The starting design is a 66-residue helical minibinder with no reliably predicted position on its target, a zinc finger CGNR domain-containing protein from Euzebya, possibly one domain of it. Every structure and outcome here is computed, and none has been checked by experiment.

Target: MAPVGSSDVPRDFDAGTLCLQYLDAPEDPEDLSGWARTHLQVRDLLPLVDDERRDAQTLHDAVSRIAAMLVVGGAPSIGDIARLNRLADQPDLAPQVGAGGARGWPIEVSHGQVLATVARDAVLLVTDADHDRVRRCAAEDCDLVFLDTSRPGRRRWCSMSRCGNRAKVRAHRARASGPIHDVDDRPT

Starting binder: GAEEVARAIERFRRAAAAGASRETLEELAQEAAVSYLRNSRGKAGQPVFMELQRQLKELWRRYLAQ

Structure prediction before any mutation:
């Protein structure tokens, strides 16, 4: 059985918005480069500095509490709003026009710019009318939180590739371990 | 587990009945929401946790969504 609150994130997990995706970023901010490359298409991160390490933790904790409030239909605390606004007010990732008209970022960016971009997404989530679609995965061994952007608004799992399939596998194993008929063992 | 969340909800209800300040109710609501998210890890689809979430939504709507 996987550990309670599995830290593994399915490769196809789409949290529906960047700030909820950030909740599952590596706990050590030194390890954020892979996450930023994957979810923001950042090419290079400048070295992490002490203020950015603290800001990464502050942002993660604040968004975690904000997500908890949204899941229960509440609103963020005044303190978390202040923390979010402070981080969102920092320089973010500034889009560039690259070769051939492609959109991109500067080649080198700071952790602070990544964190500000995530924080601004959290501001947009909190102020969006759809914030009431923030949900927790229904699987027994998953703690992922996502914004349900589906048209029916009834998304239950973080991904079919993991938690949907795990539910199918458990149902199959339960049926396979159900009553064993004794037809072949019947005495004459 | 679910009992911890239920206790957090009961603390909110008692404070609301006693006329606690909005700031106090907001703090208790955040404590209950955090408790719910932590204690429902891997269990959010279970009926007891679905009911606890419904109660939290109702308390927020009734006392704090103004």
């Amino acid at each position: 059985m996987a550990p309670v609150g599995s830290s593994d994130v399915p490769r196809d997990f789409d949290a529906g918005t960047l700030c909820l995706q950030y909740l599952d970023a590596p706990e050590d901010p030194e390890d954020l480069s892979g996450w930023a490359r994957t979810h923001l298409q950042v090419r290079d991160l400048l070295p992490l500095v002490d203020d950015e390490r603290r800001d990464a933790q502050t942002l993660h904790d604040a968004v975690s509490r904000i997500a908890a409030m949204l899941v229960v239909g509440g609103a963020p605390s005044i303190g978390d709003i202040a923390r979010l606004n402070r981080l969102a007010d920092q320089p973010d990732l500034a889009p560039q026009v690259g070769a051939g008209g492609a959109r991109g970022w500067p080649i080198e960016v700071s952790h602070g710019q990544v964190l500000a971009t995530v924080a601004r997404d959290a501001v947009l989530l909190v102020t969006d009318a759809d914030h009431d679609r923030v949900r927790r995965c229904a699987a027994e061994d998953c703690d992922l939180v996502f914004l349900d952007t589906s048209r029916p608004g009834r998304r239950r799992w973080c991904s079919m590739s993991r938690c949907g399939n795990r539910a199918k596998v458990r149902a199959h194993r339960a049926r396979a371990s159900g009553p064993i008929h004794d037809v072949d063992d019947r005495p004459t | 587990g679910a009992e911890e969340v239920a206790r957090a909800i009961e603390r909110f209800r008692r404070a609301a009945a006693a006329g606690a300040s909005r700031e106090t109710l907001e703090e208790l609501a955040q404590e209950a929401a955090v408790s719910y998210l932590r204690n429902s890890r891997g269990k959010a689809g279970q009926p007891v946790f679905m009911e606890l979430q419904r109660q939290l939504k109702e308390l927020w709507r009734r006392y704090l969504a103004q």

## Candidate 1

Problem: Binder Q30 in helix 2 and K57 in helix 3 have no established contacts. What does Q30->E + K57->F do?

Solution: It comes out far ahead in the prediction and becomes the working design. E30 rests against target M69, near the like-charged D80, while F57 covers target V71, V72 and G73. Covering that nonpolar patch plausibly settles the binder, though the edits are not separated here.

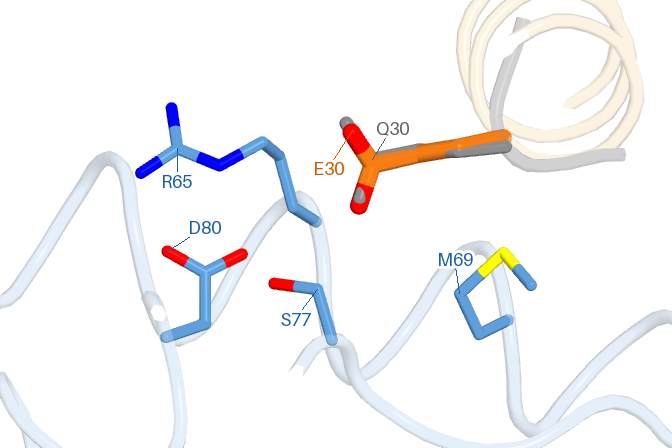
Q30->E near target R65, M69, S77 and D80, with the old side chain gray, the new one orange and target residues blue. Only one of the repeated predictions is pictured each time, with dashes for its possible hydrogen bonds; the description keeps to bonds found in a majority of the models.

## Candidate 2

Problem: Binder L37, in helix 2, nestles against target A67, A68, R136 and V145, and its backbone hydrogen-bonds to R136. How does L37->K fare?

Solution: The prediction puts it far behind. The binder sits differently, with K37 against target L147. A charge is probably unwelcome in the original, largely nonpolar pocket.

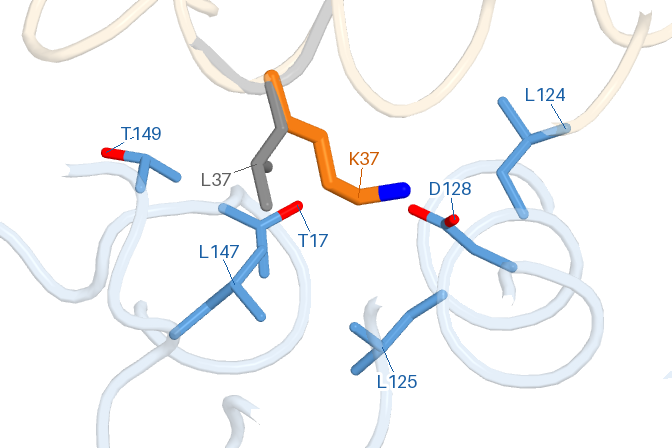
L37->K with target L124, L125, D128 and L147, the old binder laid onto the new pose.

## Candidate 3

Problem: Binder L37 occupies that pocket, loop residue G42 hydrogen-bonds backbone to backbone with target C142, and F57 covers target V71 to G73. What follows from L37->Y + G42->H + F57->D?

Solution: This candidate falls far behind, with no dependable placement. Aspartate seems ill suited to the valines, but any of the edits could be responsible.

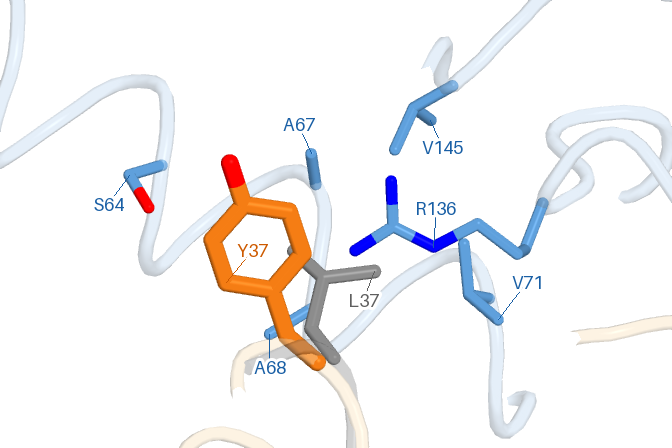
L37->Y laid onto the earlier pose, with target A67, A68, R136 and V145.

## Candidate 4

Problem: Binder G42 bonds to the backbone of target C142, and L56 in helix 3 touches target V72. What about G42->S + L56->A?

Solution: The pair lands far behind, and the binder's position becomes uncertain. Serine may restrict the loop's shape, or alanine may be too short to reach target V72.

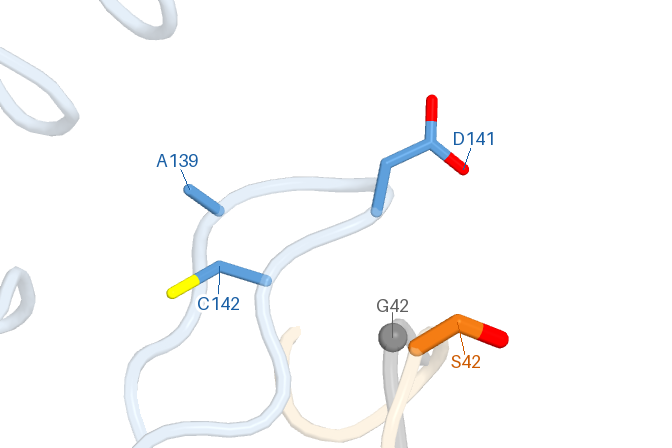
G42->S laid onto the earlier pose, with target A139, D141 and C142.

## Candidate 5

Problem: Binder F57 lies over target V71, V72 and G73. What happens when F57->K restores the starting residue?

Solution: Far behind is where the prediction places it, without a settled pose. E30 alone is therefore insufficient, and this working design appears to depend on the ring's nonpolar contact.

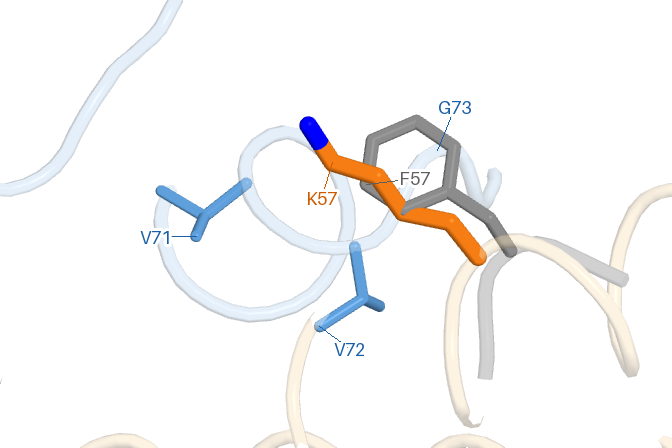
F57->K with target V71, V72 and G73.

## Candidate 6

Problem: Binder A33 in helix 2 meets target A68, M69 and V72, L37 sits in its pocket, and L56 touches target V72. How does A33->L + L37->M + L56->F compare?

Solution: It comes out far behind, with no reliable docking. All three residues stay hydrophobic, so the trouble may be size or shape, perhaps crowding around target V72.

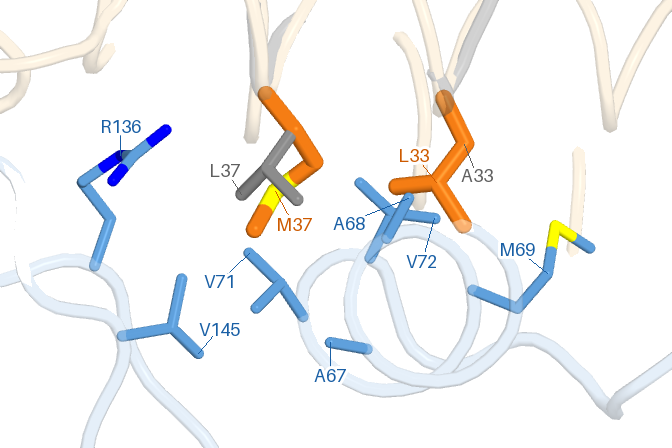
L37->M and A33->L laid onto the earlier pose, with target A68, M69, V72 and V145.

## Candidate 7

Problem: Binder loop residue A44 touches target R136, Q53 in helix 3 hydrogen-bonds to the backbone of target V71, and F57 covers the valines. Where does A44->F + Q53->E + F57->M land?

Solution: It trails far behind, and no pose is predicted with confidence. Glutamate cannot donate a hydrogen bond as glutamine does, which is one possible cause among three edits.

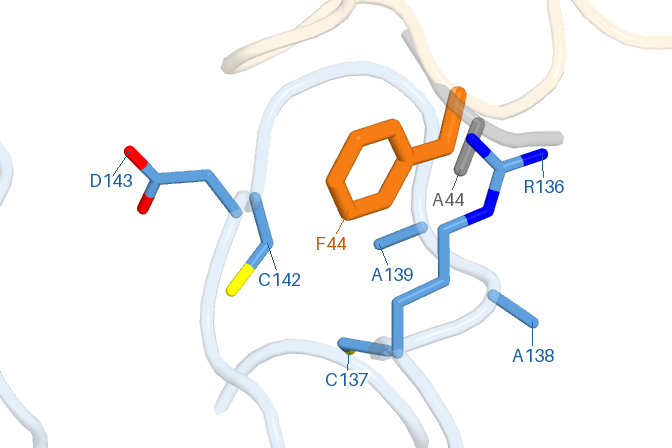
A44->F with target R136, C137, A138 and D143.

## Candidate 8

Problem: Binder Y36, in helix 2, leans on target V71. What is the effect of Y36->A?

Solution: This single edit leaves the candidate far behind and without a clear position. The ring probably supplies coverage of target V71 that a methyl group cannot.

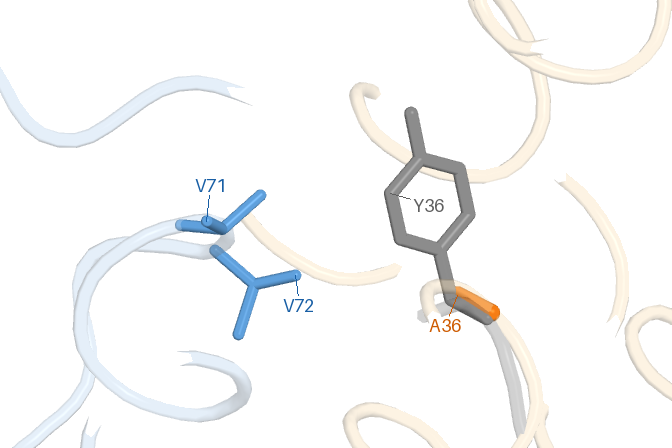
Y36->A laid onto the earlier pose, with target V71 and V72.

## Candidate 9

Problem: Binder L37 contacts target A67, A68, R136 and V145. What does L37->F bring?

Solution: It comes out ahead in the prediction and is carried forward. F37 keeps those contacts and the backbone bond to target R136, and adds target V71. Binder Y36 gains target V72, while binder A33 loses target A68 and V72, and binder W60 loses target A75. The broader ring likely fills the pocket better.

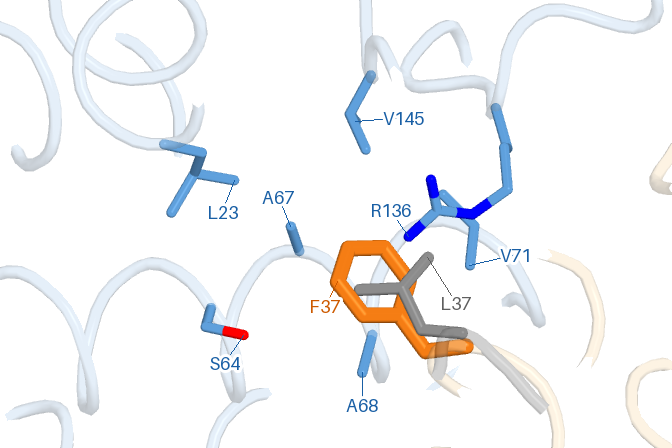
L37->F with target A67, A68, V71, R136 and V145.

## Candidate 10

Problem: Binder A2 in helix 1 and A29 in helix 2 make no consistent target contact, while F57 covers target V71 to G73. What comes of A2->P + A29->F + F57->K?

Solution: The prediction puts the trio ahead, making it the working design. P2 stays off the interface, F29 lies against target M69 and V72, and K57 touches only V72. Binder W60 regains target A75 and hydrogen-bonds to the backbone of target G73, while binder S40 loses a hydrogen bond to target R136. The rings at 29 and 37 may make the one at 57 dispensable, though no edit is isolated.

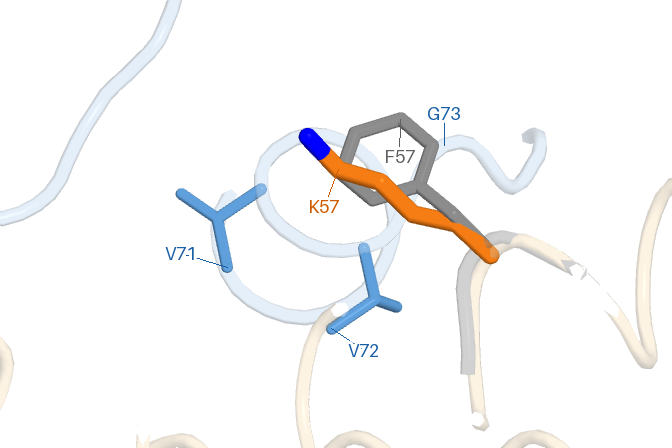
F57->K with target V71, V72 and G73.

## Candidate 11

Problem: Binder F37 fills its pocket, and W60 in helix 3 spans target M69, G73, G74 and A75. How does F37->T + W60->V do?

Solution: This one comes out behind. T37 retains only target A68, and V60 only target G73, without the hydrogen bond. Binder F29 gains target G74, but binder E30 and A33 lose target M69. The smaller side chains probably leave too much surface uncovered.

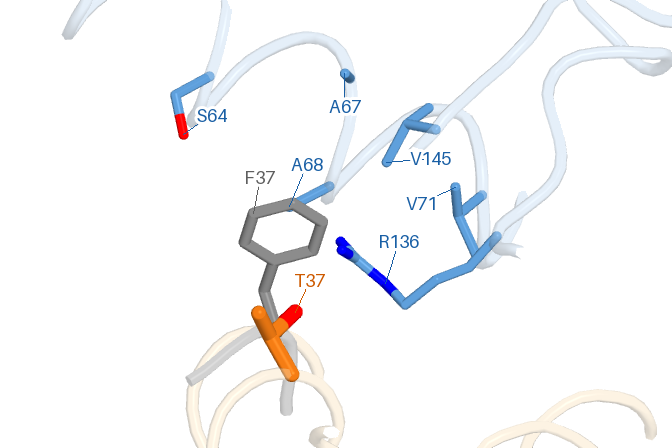
F37->T with target A67, A68, V71, R136 and V145.

## Candidate 12

Problem: Binder E30 touches target M69 near D80, and F37 reaches target A67, A68, V71, R136 and V145. What about E30->Y + F37->I?

Solution: In the prediction it falls behind. Y30 contacts target M69 and R65, hydrogen-bonding to the latter. I37 keeps the backbone bond, but its side chain meets only target A68 and V71. A less completely filled pocket may outweigh the added contacts.

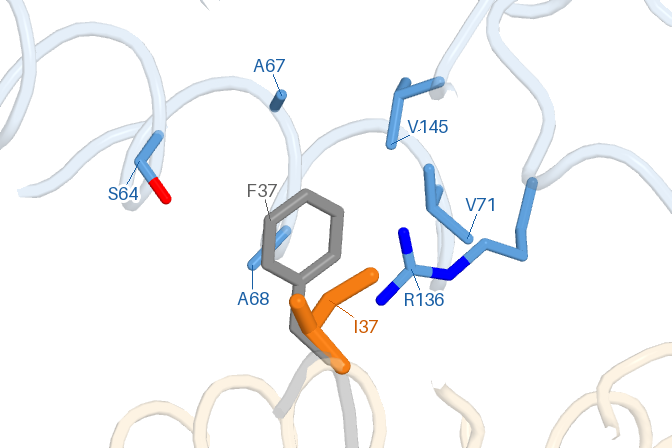
F37->I with target A67, A68, V71, R136 and V145.

## Candidate 13

Problem: In binder helix 2, R38 has no lasting contact and S40 grazes target R136, which binder A44 also touches. What does R38->F + S40->W + A44->Y do?

Solution: The candidate ends up far behind. F38 brushes target S64, W40 lies against target R136 and hydrogen-bonds to the backbone of target C137, and Y44 has no stable partner. Binder G42 trades its backbone bond with target D141 for one with E140, and binder R41 stops nestling against target D143. The added bulk may displace the loop.

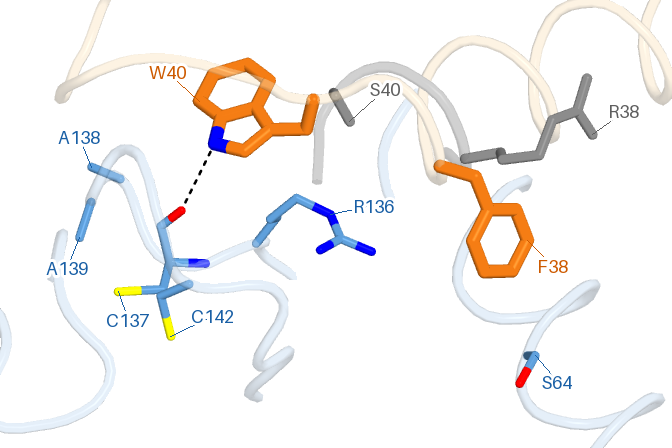
S40->W and R38->F with target S64, R136 and C137.

## Candidate 14

Problem: Binder E30 rests against target M69, close to the negative D80. What changes with E30->Q?

Solution: The prediction is about level, and E30 stays. Q30 keeps the contact with target M69 and removes the like-charge pairing, so charge here seems to matter little.

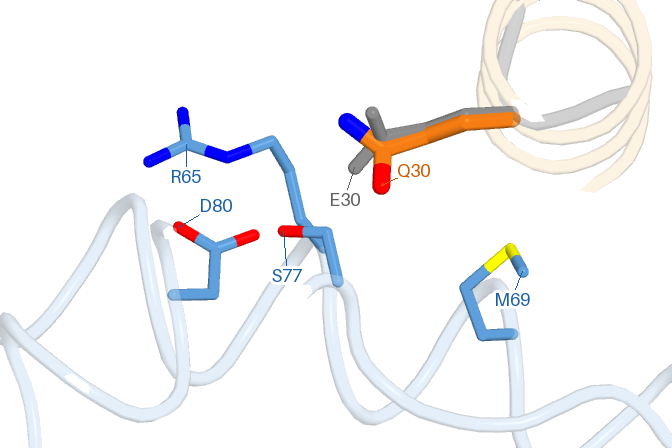
E30->Q with target R65, M69, S77 and D80.

## Candidate 15

Problem: Binder E30 touches target M69, Y36 covers target V71 and V72, and G42 bonds to the backbone of target D141 and C142. How does E30->D + Y36->R + G42->W fare?

Solution: It drops far behind, with no trustworthy placement. Charge beside the valines or bulk in the loop could each explain this.

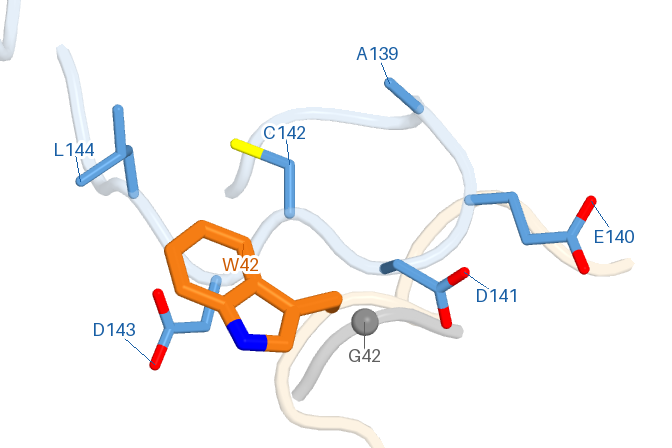
G42->W laid onto the earlier pose, with target D141, C142 and D143.

## Candidate 16

Problem: Binder R38 has no regular partner on the target. What does the charge reversal R38->E do?

Solution: It comes out neither ahead nor behind, so R38 remains. E38 also makes no lasting contact, which probably explains the indifference.

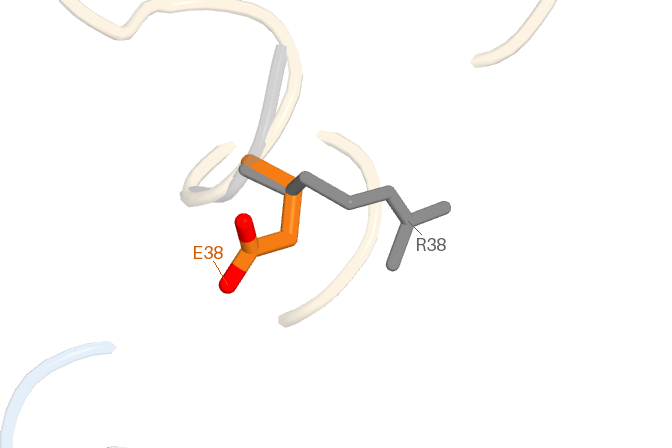
R38->E, with no target residue close enough to be drawn.

## Candidate 17

Problem: Binder A33 touches target M69, and loop residue R41 forms a salt bridge with target D143 near the like-charged R136. Where does A33->Y + R41->Q land?

Solution: The prediction leaves it far behind. Y33 reaches target A68, M69 and V72, while Q41 only skims target R136 and D143. The pose shifts, adding contacts elsewhere but pulling binder E30 off target M69 and binder Y36 off target V71. Wedging by the tyrosine or the lost salt bridge may be responsible.

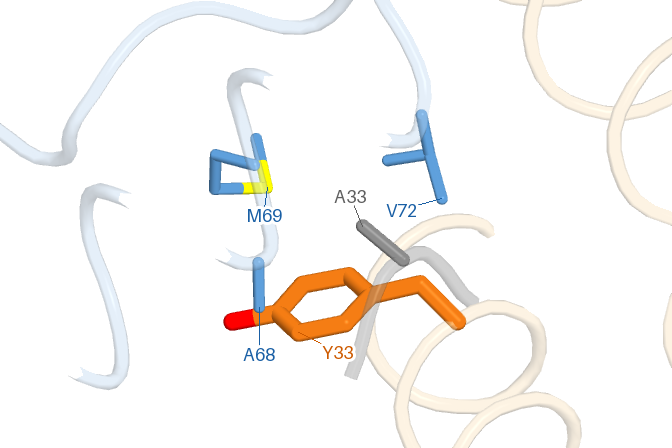
A33->Y with target A68, M69 and V72.

## What the target wants

The best design is candidate 10, which carries A2->P + A29->F + Q30->E + L37->F. It is far ahead of the start, with a confidently predicted interface.

Final binder: GPEEVARAIERFRRAAAAGASRETLEELFEEAAVSYFRNSRGKAGQPVFMELQRQLKELWRRYLAQ

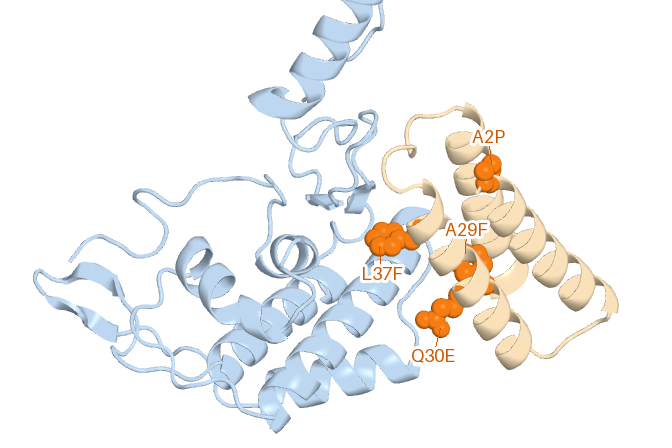
The final complex, with the target pale blue, the binder pale orange and side chains that differ from the start as orange spheres.

The predictions favor aromatic coverage of the target's nonpolar stretch from A67 to A75. Phenylalanine does best among the residues tried at binder 37, bridging target A67, A68 and V71 to R136 and V145. Binder Y36 covers the valines, supported by L56, while F29 and W60 flank target M69. Lysine at binder 57 costs heavily before F29 and F37 arrive, yet is accommodated alongside them.

The favored design also keeps polar anchors: binder R41 pairs with target D143, G42 bonds to the backbone of target D141 and C142, and Q53 and W60 to that of target V71 and G73. These are altered only in combinations, so their individual worth is uncertain. Binder 30 accepts glutamate or glutamine, and 38 either charge.

The predictions argue against lysine at binder 37 and trimming Y36 to alanine. More tentatively, they disfavor shrinking F37 or W60 and enlarging A33, G42 or A44.